# Reading a nanobody's interface with a bacterial NIPSNAP protein

The target is a bacterial NIPSNAP domain-containing protein, possibly just one domain of it, and the binder is a 124-residue nanobody.

Target sequence: MSIVELRQYTLRPGARETLIGLFEREFVVGQHAVGITVGGRFRDLDDPDRFVWLRAFPDMAHRRRALEAFYTGPVWRKYRDAANATMVDSDDVLLLRGPCFDAEPGTREVVATICRPSDAAAFDAYAARHLRSGHALHRTEHAANDYPLLPVRTGQDVRVWFGPAEPPPWPIQRLRLEPVTT

Starting nanobody: QVQLVESGGGLVQPGGSLRLSCAASGFTFSDYAMGWFRQDPGKEREFVAALSWLGDKTAYADSVKGRFTISRDNAKNTLYLQMNNPKPEDTAVYYCARSWGSIYYIRPEDVDYWGQGTQVTVSS

Modelled complex:
Amino acid sequence: MSIVELRQYTLRPGARETLIGLFEREFVVGQHAVGITVGGRFRDLDDPDRFVWLRAFPDMAHRRRALEAFYTGPVWRKYRDAANATMVDSDDVLLLRGPCFDAEPGTREVVATICRPSDAAAFDAYAARHLRSGHALHRTEHAANDYPLLPVRTGQDVRVWFGPAEPPPWPIQRLRLEPVTT
Amino acid sequence: QVQLVESGGGLVQPGGSLRLSCAASGFTFSDYAMGWFRQDPGKEREFVAALSWLGDKTAYADSVKGRFTISRDNAKNTLYLQMNNPKPEDTAVYYCARSWGSIYYIRPEDVDYWGQGTQVTVSS
Repeated sequence: MSIVELRQYTLRPGARETLIGLFEREFVVGQHAVGITVGGRFRDLDDPDRFVWLRAFPDMAHRRRALEAFYTGPVWRKYRDAANATMVDSDDVLLLRGPCFDAEPGTREVVATICRPSDAAAFDAYAARHLRSGHALHRTEHAANDYPLLPVRTGQDVRVWFGPAEPPPWPIQRLRLEPVTT
Repeated sequence: QVQLVESGGGLVQPGGSLRLSCAASGFTFSDYAMGWFRQDPGKEREFVAALSWLGDKTAYADSVKGRFTISRDNAKNTLYLQMNNPKPEDTAVYYCARSWGSIYYIRPEDVDYWGQGTQVTVSS
């Protein structure tokens, strides 16, 4: 189990491929170099201006140090203006506990499901019946955000998984995602 | 348990102003995106304005940009819509809305709680 950020960016119209190109050339390697594991990167198939991606850290303390290293480091300093020029909103971030998900090579579409269960026991019963390890189940990490320069959503208690399953009783978002890598 | 109660609707003259309020209770107000929708008789609910959960991003329908301003007061758990220079086509029932996630491309099915609505009538 690791700390995972699920990040949903809203980009300026027409700018999604510009950000994806920059991200794949520079930010994947740059983040790996400071100990961040970059997971899946996705186009939203229903929103042409949304880019969805994951990154993972061993724990909250490692997250704080790695984020500081990346965002004060040379890759971010060199490319931050170009990245920020593509963005309308980069603050839709869920802080989760779970595995660092990426789709298998050749996957054309993955569905991400976010739900807000009425209680934990009801969710555990749903998950025992309908979810398997391949779904990469995540839950909200409730620890305080110790890197506040990058906001994360607070006051939420959600579950997130990838791949098909029986629809849950408490869905709040369903994302149809196309992996950006080939 | 979640309640959204609109007030401040009524009759307004073109070129005047009106301020709508939405009192929120039953949830932590600052954890959600909030917005306003409106509905003419016989039509679907139409997006008017939204404000991100951090309160720093806004979105407006093109028909109201420059005339309407969305804001909120977290201490009072109240969302506002300031309607300046209203036009007859702004006549509608206005609904307060709570939403998850992004304020961009927000649709009525993305709203998880609605208020009961307040009538705004702009005289012709």

Residues are numbered sequentially along each chain, not by an antibody scheme. All structures and outcomes here are computed, and none comes from an experiment.

The starting design touches the target with all three binding loops. In CDR1, Asp31 hydrogen-bonds to the target's Thr154 and Gln156. In CDR2, Trp53 lies along target residues Pro151 to Arg153, while Leu54, Asp56 and Lys57 gather around the target's Asp91. CDR3 sets Trp100 among the target's Leu94, Ile114, Val158 and Ile172, Tyr104 beside its Val88, and Tyr105 against its Asp47 and Asp49. Arg98 and Asp112, also in CDR3, both face the target's Arg116.

Each mutant is made from, and compared with, the best design so far, called the template.

## CDR2 and the middle of CDR3

Problem: What does K57Y, in CDR2, do to binding?

Solution: It is predicted to weaken binding greatly. Lys57 lies against the target's Asp89 and forms a salt bridge with its Asp91, whereas the tyrosine mutant cannot be placed reliably. A flexible, positive side chain probably suits this acidic patch better than a bulky neutral ring.

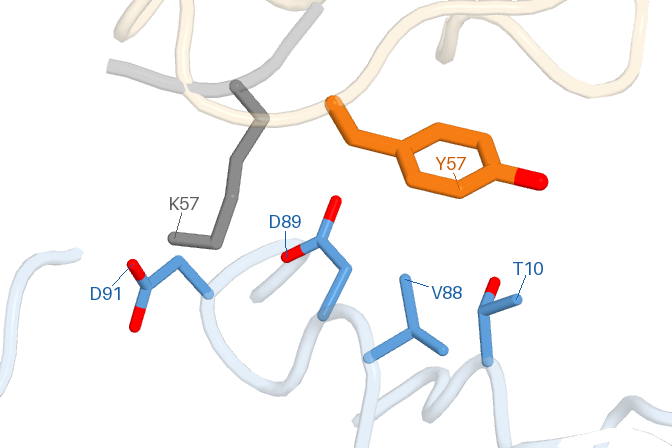
K57Y near target Val88, Asp89 and Asp91, with the old side chain gray, the new one orange and target residues blue. Each close-up shows one of several predicted models, with close polar atoms joined by dashes; the text follows the consensus of the predictions, so the two can differ.

Problem: How does the CDR3 pair W100Y/S102Q fare?

Solution: A large loss of binding is predicted. Trp100 fills a partly hydrophobic site and hydrogen-bonds to the target's Gln173, while Ser102 only grazes its Thr10, Arg50 and Asp92. No dependable pose emerges. Tyrosine may cover too little of the site, but glutamine could also be responsible.

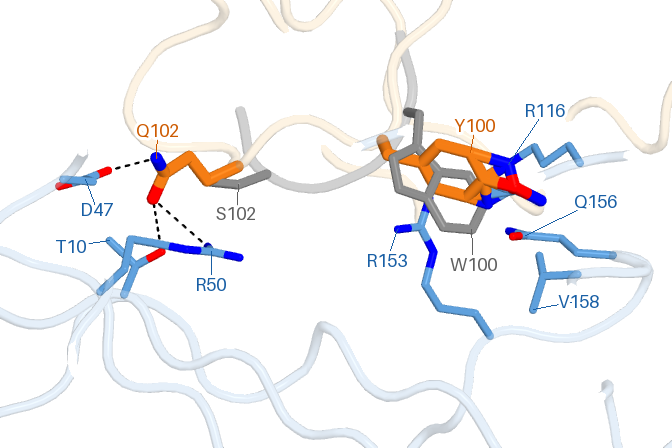
W100Y/S102Q with target Thr10, Arg50, Arg153 and Gln156.

Problem: And what of W100F/Y104A, in the same loop?

Solution: This too is predicted to weaken binding sharply, leaving the pose uncertain. Phenylalanine lacks Trp100's size and hydrogen-bonding ring nitrogen. Alanine removes the Tyr104 ring that rests on the target's Thr10, Val88 and Asp89. Either loss could matter.

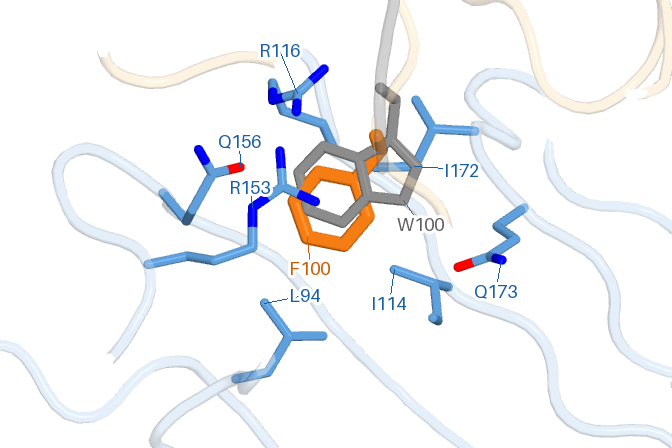
W100F with target Leu94, Ile114, Ile172 and Gln173.

Problem: What happens with S102P alone?

Solution: Predicted binding becomes much weaker, with no trustworthy placement. Ser102 makes only glancing contacts, so their loss explains little. Proline restricts the backbone and removes its amide hydrogen, which may distort CDR3.

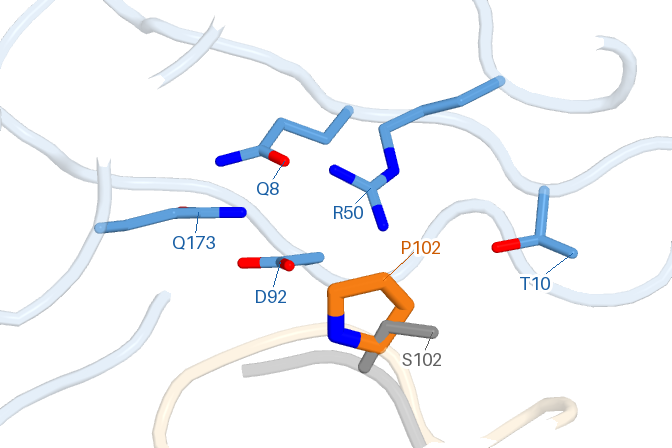
S102P near target Thr10, Arg50 and Asp92.

## Charges in CDR2 and CDR3

Problem: Where does D56N/S99T, spanning both loops, leave the design?

Solution: It is predicted to strengthen binding, and becomes the template. Asp56 sits close to the target's like-charged Asp91, which neutral Asn56 merely brushes. Position 99 has no steady contact either way. Relief of repulsion is a plausible cause, though neither swap is tested alone.

Other contacts shift too. Lys57 trades its salt bridge for a hydrogen bond to the target's Val88 backbone, and Ser102 bonds to target Arg50. Trp100 gains contact with target Arg116 but loses Ile172 and its bond to Gln173.

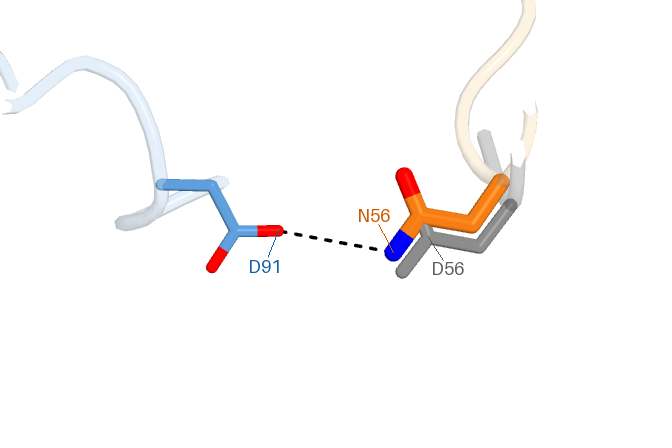
D56N beside target Asp91.

Problem: What follows from R98Q/D112Y, at the two ends of CDR3?

Solution: The pair is predicted to weaken binding. Gln98 removes a positive charge near the target's Arg116, but Tyr112 gives up the salt bridge to that arginine and lies against target Pro171 instead. The binder's Tyr32 gains a hydrogen bond to Arg116, while Lys57 loses contact with target Asp89. The lost bridge may outweigh the relieved repulsion.

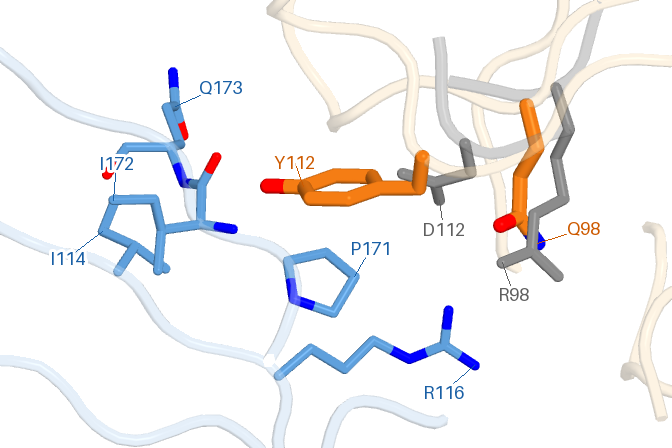
R98Q/D112Y with target Arg116 and Pro171.

## CDR1 and the contacts along CDR2 and CDR3

Problem: What is the effect of D31T/W100H, in CDR1 and CDR3?

Solution: The prediction is far weaker binding. In this template Asp31 only skims target residues Arg153 to Gln156, whereas Trp100 is extensively engaged, hydrogen-bonding to Gln156 and the Arg153 backbone region. The mutant has no reliable pose. Small, polar histidine is the likelier culprit, although the swaps are not separated.

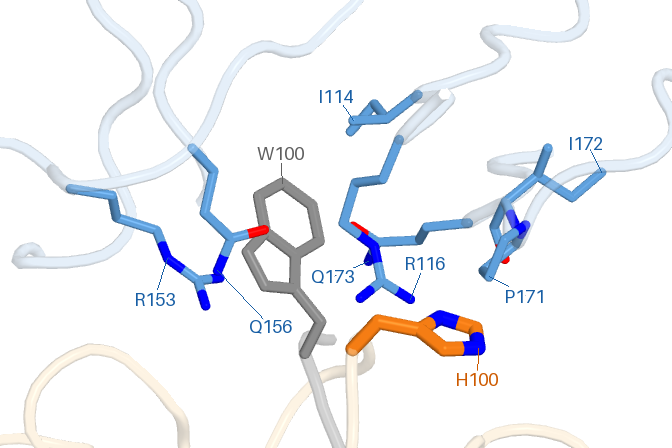
D31T/W100H laid onto the earlier design's pose, with target Ile114, Arg153 and Gln156.

Problem: How does the design respond to Y105L in CDR3?

Solution: This swap is predicted to strengthen binding, and it is carried forward. Tyrosine and leucine both rest against the target's Asp47, so the contacts do not explain the gain. The smaller side chain may simply fit more easily.

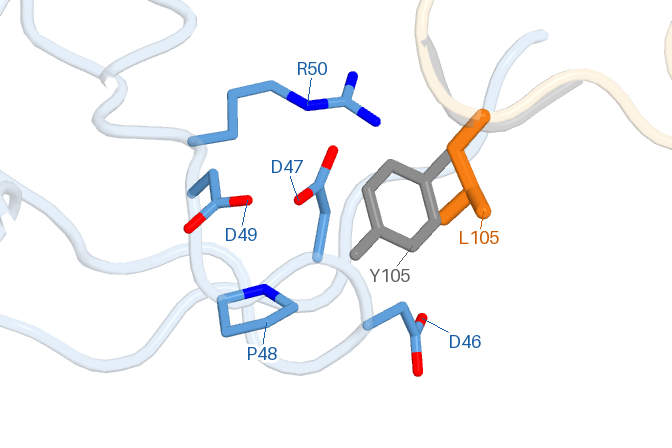
Y105L beside target Asp46, Asp47 and Asp49.

Problem: What comes of S102D/L105F, both in CDR3?

Solution: Binding is expected to weaken markedly, and the pose becomes uncertain. Ser102 lightly contacts the target's Thr10, Arg50 and Gln173. Aspartate might pair with Arg50, but it also brings negative charge toward an acidic neighborhood. Phenylalanine, meanwhile, restores a ring where Leu105 meets target Asp47. Either could be at fault.

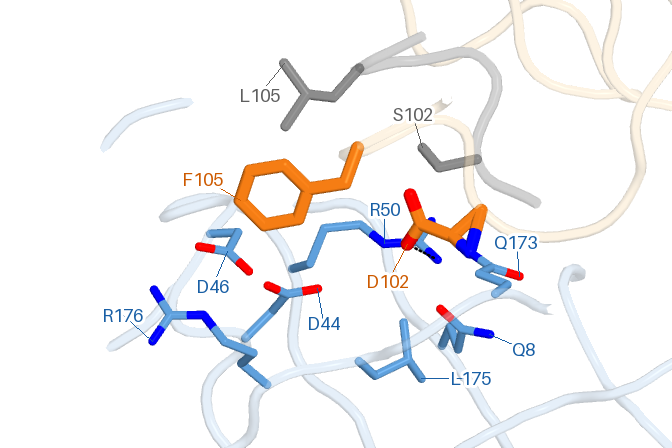
S102D/L105F with target Asp44, Asp46, Arg50 and Gln173.

Problem: What about the hydrophobic exchanges L54F/L105I, in CDR2 and CDR3?

Solution: They are predicted to weaken binding greatly. Leu54 touches the target's Asp91 and Pro151, but Phe54 keeps only Pro151. Ile105 still meets target Asp47. Asp31 and Trp100 lose their hydrogen bonds to target Gln156, which bonds to Tyr32 instead. A change of shape at either position may shift the loops.

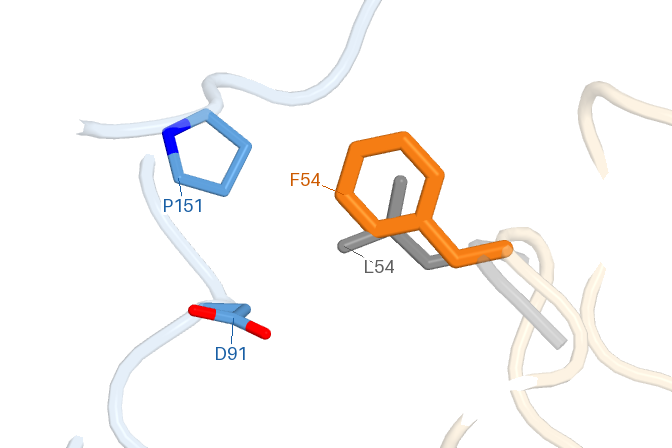
L54F with target Asp91 and Pro151.

Problem: How do the ring exchanges Y32H/W53Y, in CDR1 and CDR2, turn out?

Solution: Much weaker binding is predicted, with no credible pose. Tyr32 only brushes the target's Arg116 and Gln156, while Trp53 lies along its Pro151, Val152 and Arg153. Both rings shrink, and the lost tryptophan surface is a reasonable but unproven suspect.

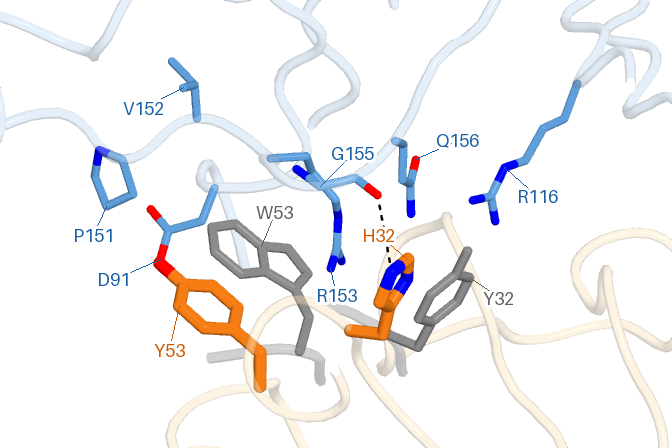
Y32H/W53Y with target Arg116, Pro151, Val152 and Arg153.

Problem: What does F29L/S102N, in CDR1 and CDR3, bring?

Solution: It is predicted to strengthen binding, giving a new template. Position 29 makes no steady target contact before or after. Where serine made only light contact, Asn102 hydrogen-bonds to the target's Asp47 and leans on its Arg50. A short neutral amide seems suited to these opposite charges, though Leu29 may contribute indirectly.

Elsewhere, Trp53 gains a hydrogen bond to the target's Asp91 backbone, and Trp100 switches its bond from target Gln156 to Gln173. Asp31 settles against target Gly155, and Lys57 loses contact with target Asp89.

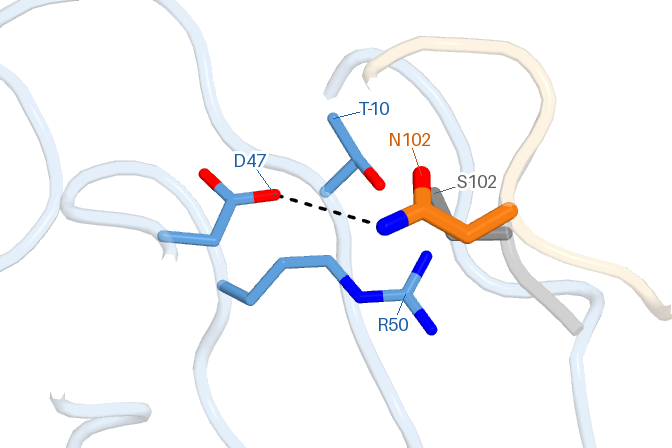
S102N with target Thr10, Asp47 and Arg50.

## Around the tip of CDR3 and across to CDR1

Problem: What does the larger ring of Y104W do in CDR3?

Solution: The model predicts weaker binding. Like tyrosine, tryptophan contacts the target's Thr10, Val88 and Asp89 and hydrogen-bonds to Asp89. The contacts leave the decline unexplained, but the extra bulk finds no new partner.

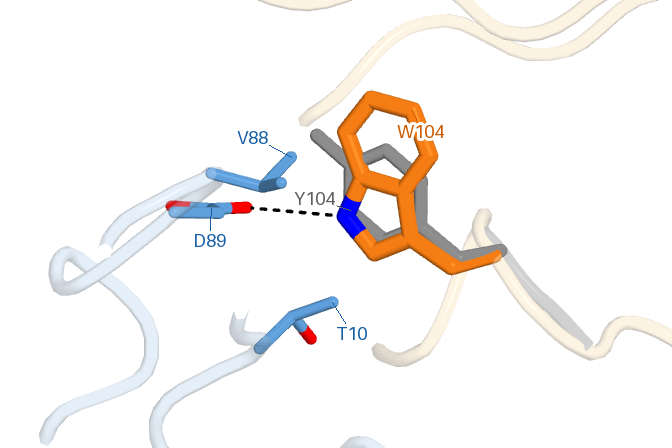
Y104W against target Thr10, Val88 and Asp89.

Problem: How does N56K/N102G, in CDR2 and CDR3, compare with the template?

Solution: It is predicted to weaken binding considerably. Asn56 grazes the target's Asp91, but Lys56 finds no steady partner despite its complementary charge. Gly102 gives up target Asp47 and Arg50 for a backbone hydrogen bond with target Asp92. The bonds from Trp100 to target Gln173 and from Tyr104 to target Asp89 also vanish, suggesting a disturbed CDR3.

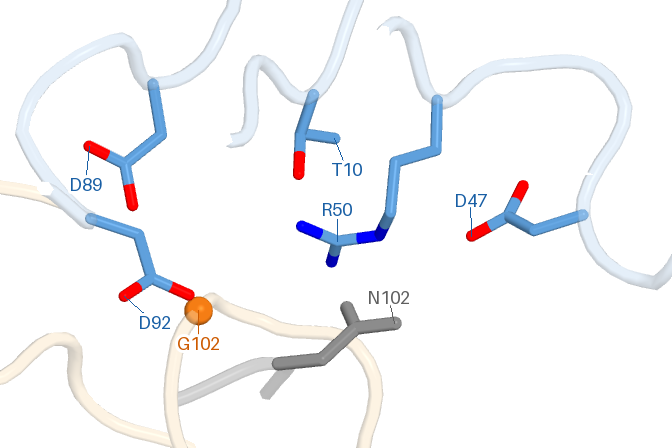
N102G with target Asp47, Arg50 and Asp92.

Problem: What happens when CDR1 carries Y32R?

Solution: Predicted binding weakens drastically, and the mutant cannot be placed with confidence. Tyr32 now rests against the target's Arg116. An arginine here would exchange that ring contact for a like charge, a probable source of repulsion.

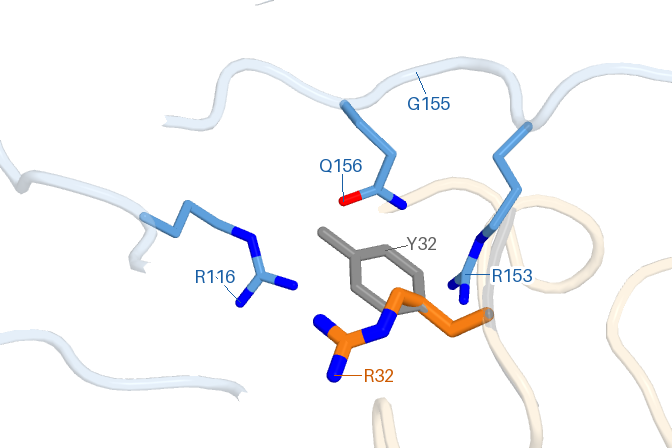
Y32R laid onto the earlier design's pose, near target Arg116 and Gln156.

Problem: What difference does one methyl group make in G101A, within CDR3?

Solution: It is predicted to weaken binding greatly. Gly101 skims the target's Asp92 and Arg153, while alanine makes no steady contact. Neighboring Asn102 loses target Asp47 and Arg50, and Trp53 loses its bond to the target's Asp91 backbone. Glycine probably permits a backbone shape or close approach that a side chain prevents.

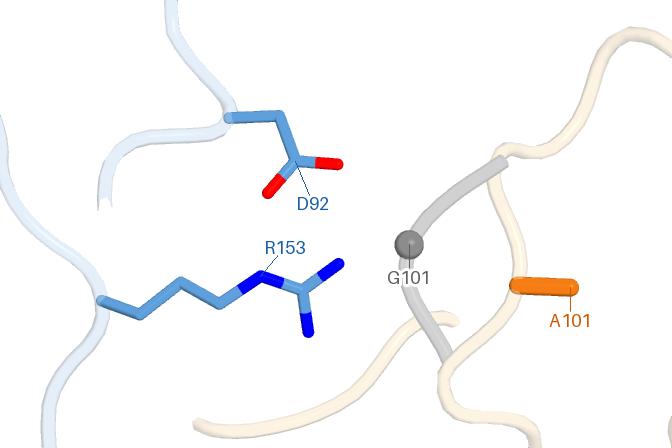
G101A near target Asp92 and Arg153.

Problem: And how do the longer side chains of G101W/N102K fare?

Solution: Here too, binding is predicted to weaken steeply. Trp101 reaches the target's Gln173 and Leu175, but Lys102 abandons its Asp47 and Arg50 and only brushes Arg153. Lys57 exchanges its bond to target Val88 for salt bridges with Asp89 and Asp91, and Ile103 meets target Asp92. Trp100, however, loses target Leu94, and Trp53 its bond to Asp91. The new contacts apparently cannot repay the rearrangement.

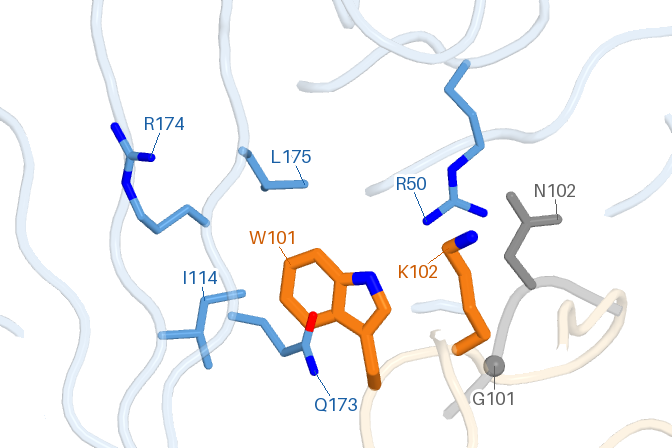
G101W/N102K with the old binder laid onto the new pose, near target Arg50, Gln173 and Leu175.

Problem: What results from D31N/Y32A in CDR1?

Solution: The mutant is predicted to bind much more weakly. Asn31 keeps the backbone hydrogen bond with the target's Gln156, but loses Asp31's bond to target Thr154 and its close fit against Thr154 and Gly155. Ala32 no longer reaches target Arg116. Both losses plausibly contribute.

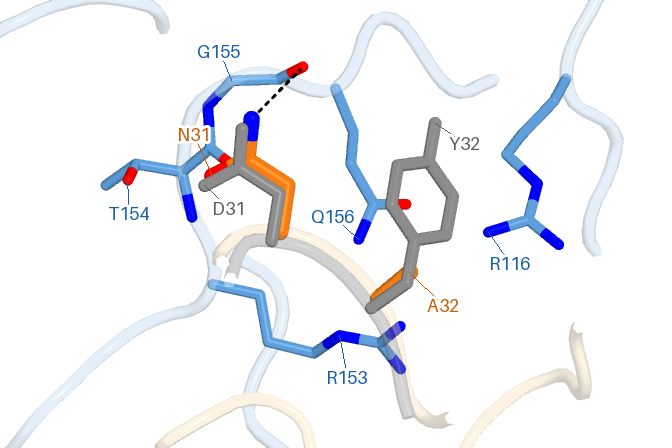
D31N/Y32A with target Arg116, Thr154, Gly155 and Gln156.

## What this target wants

The best design carries F29L/D56N/S99T/S102N/Y105L. It is predicted to bind far more strongly than the starting nanobody, and its interface is modelled with confidence.

Final nanobody: QVQLVESGGGLVQPGGSLRLSCAASGFTLSDYAMGWFRQDPGKEREFVAALSWLGNKTAYADSVKGRFTISRDNAKNTLYLQMNNPKPEDTAVYYCARTWGNIYLIRPEDVDYWGQGTQVTVSS

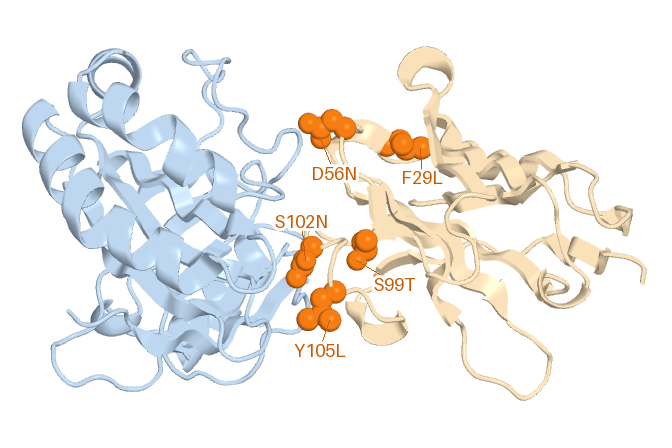
The whole final complex, with the target pale blue, the binder pale orange and side chains that differ from the start as orange spheres.

In CDR3, the predictions favor a large aromatic Trp100 against the target's Leu94, Arg153, Gln156, Ile172 and Gln173, although it is only ever swapped alongside another residue. They favor glycine at 101, a neutral amide at 102 between target Asp47 and Arg50, tyrosine at 104 beside target Asp89, and leucine at 105.

In CDR2, they favor Trp53 and Leu54 against the target's Pro151, a neutral residue at 56 near its Asp91, and lysine at 57, bonded to its Val88 backbone. Across the rest of the site, they favor Asp31 at the target's Thr154 loop, with the Tyr32 ring and the negative Asp112 meeting its Arg116.

The swaps that are predicted to weaken binding on their own are the clearest ones to avoid: arginine at 32, tyrosine at 57, alanine at 101, proline at 102 and tryptophan at 104. Paired swaps also caution against shrinking either interface tryptophan or giving up the salt bridge to the target's Arg116.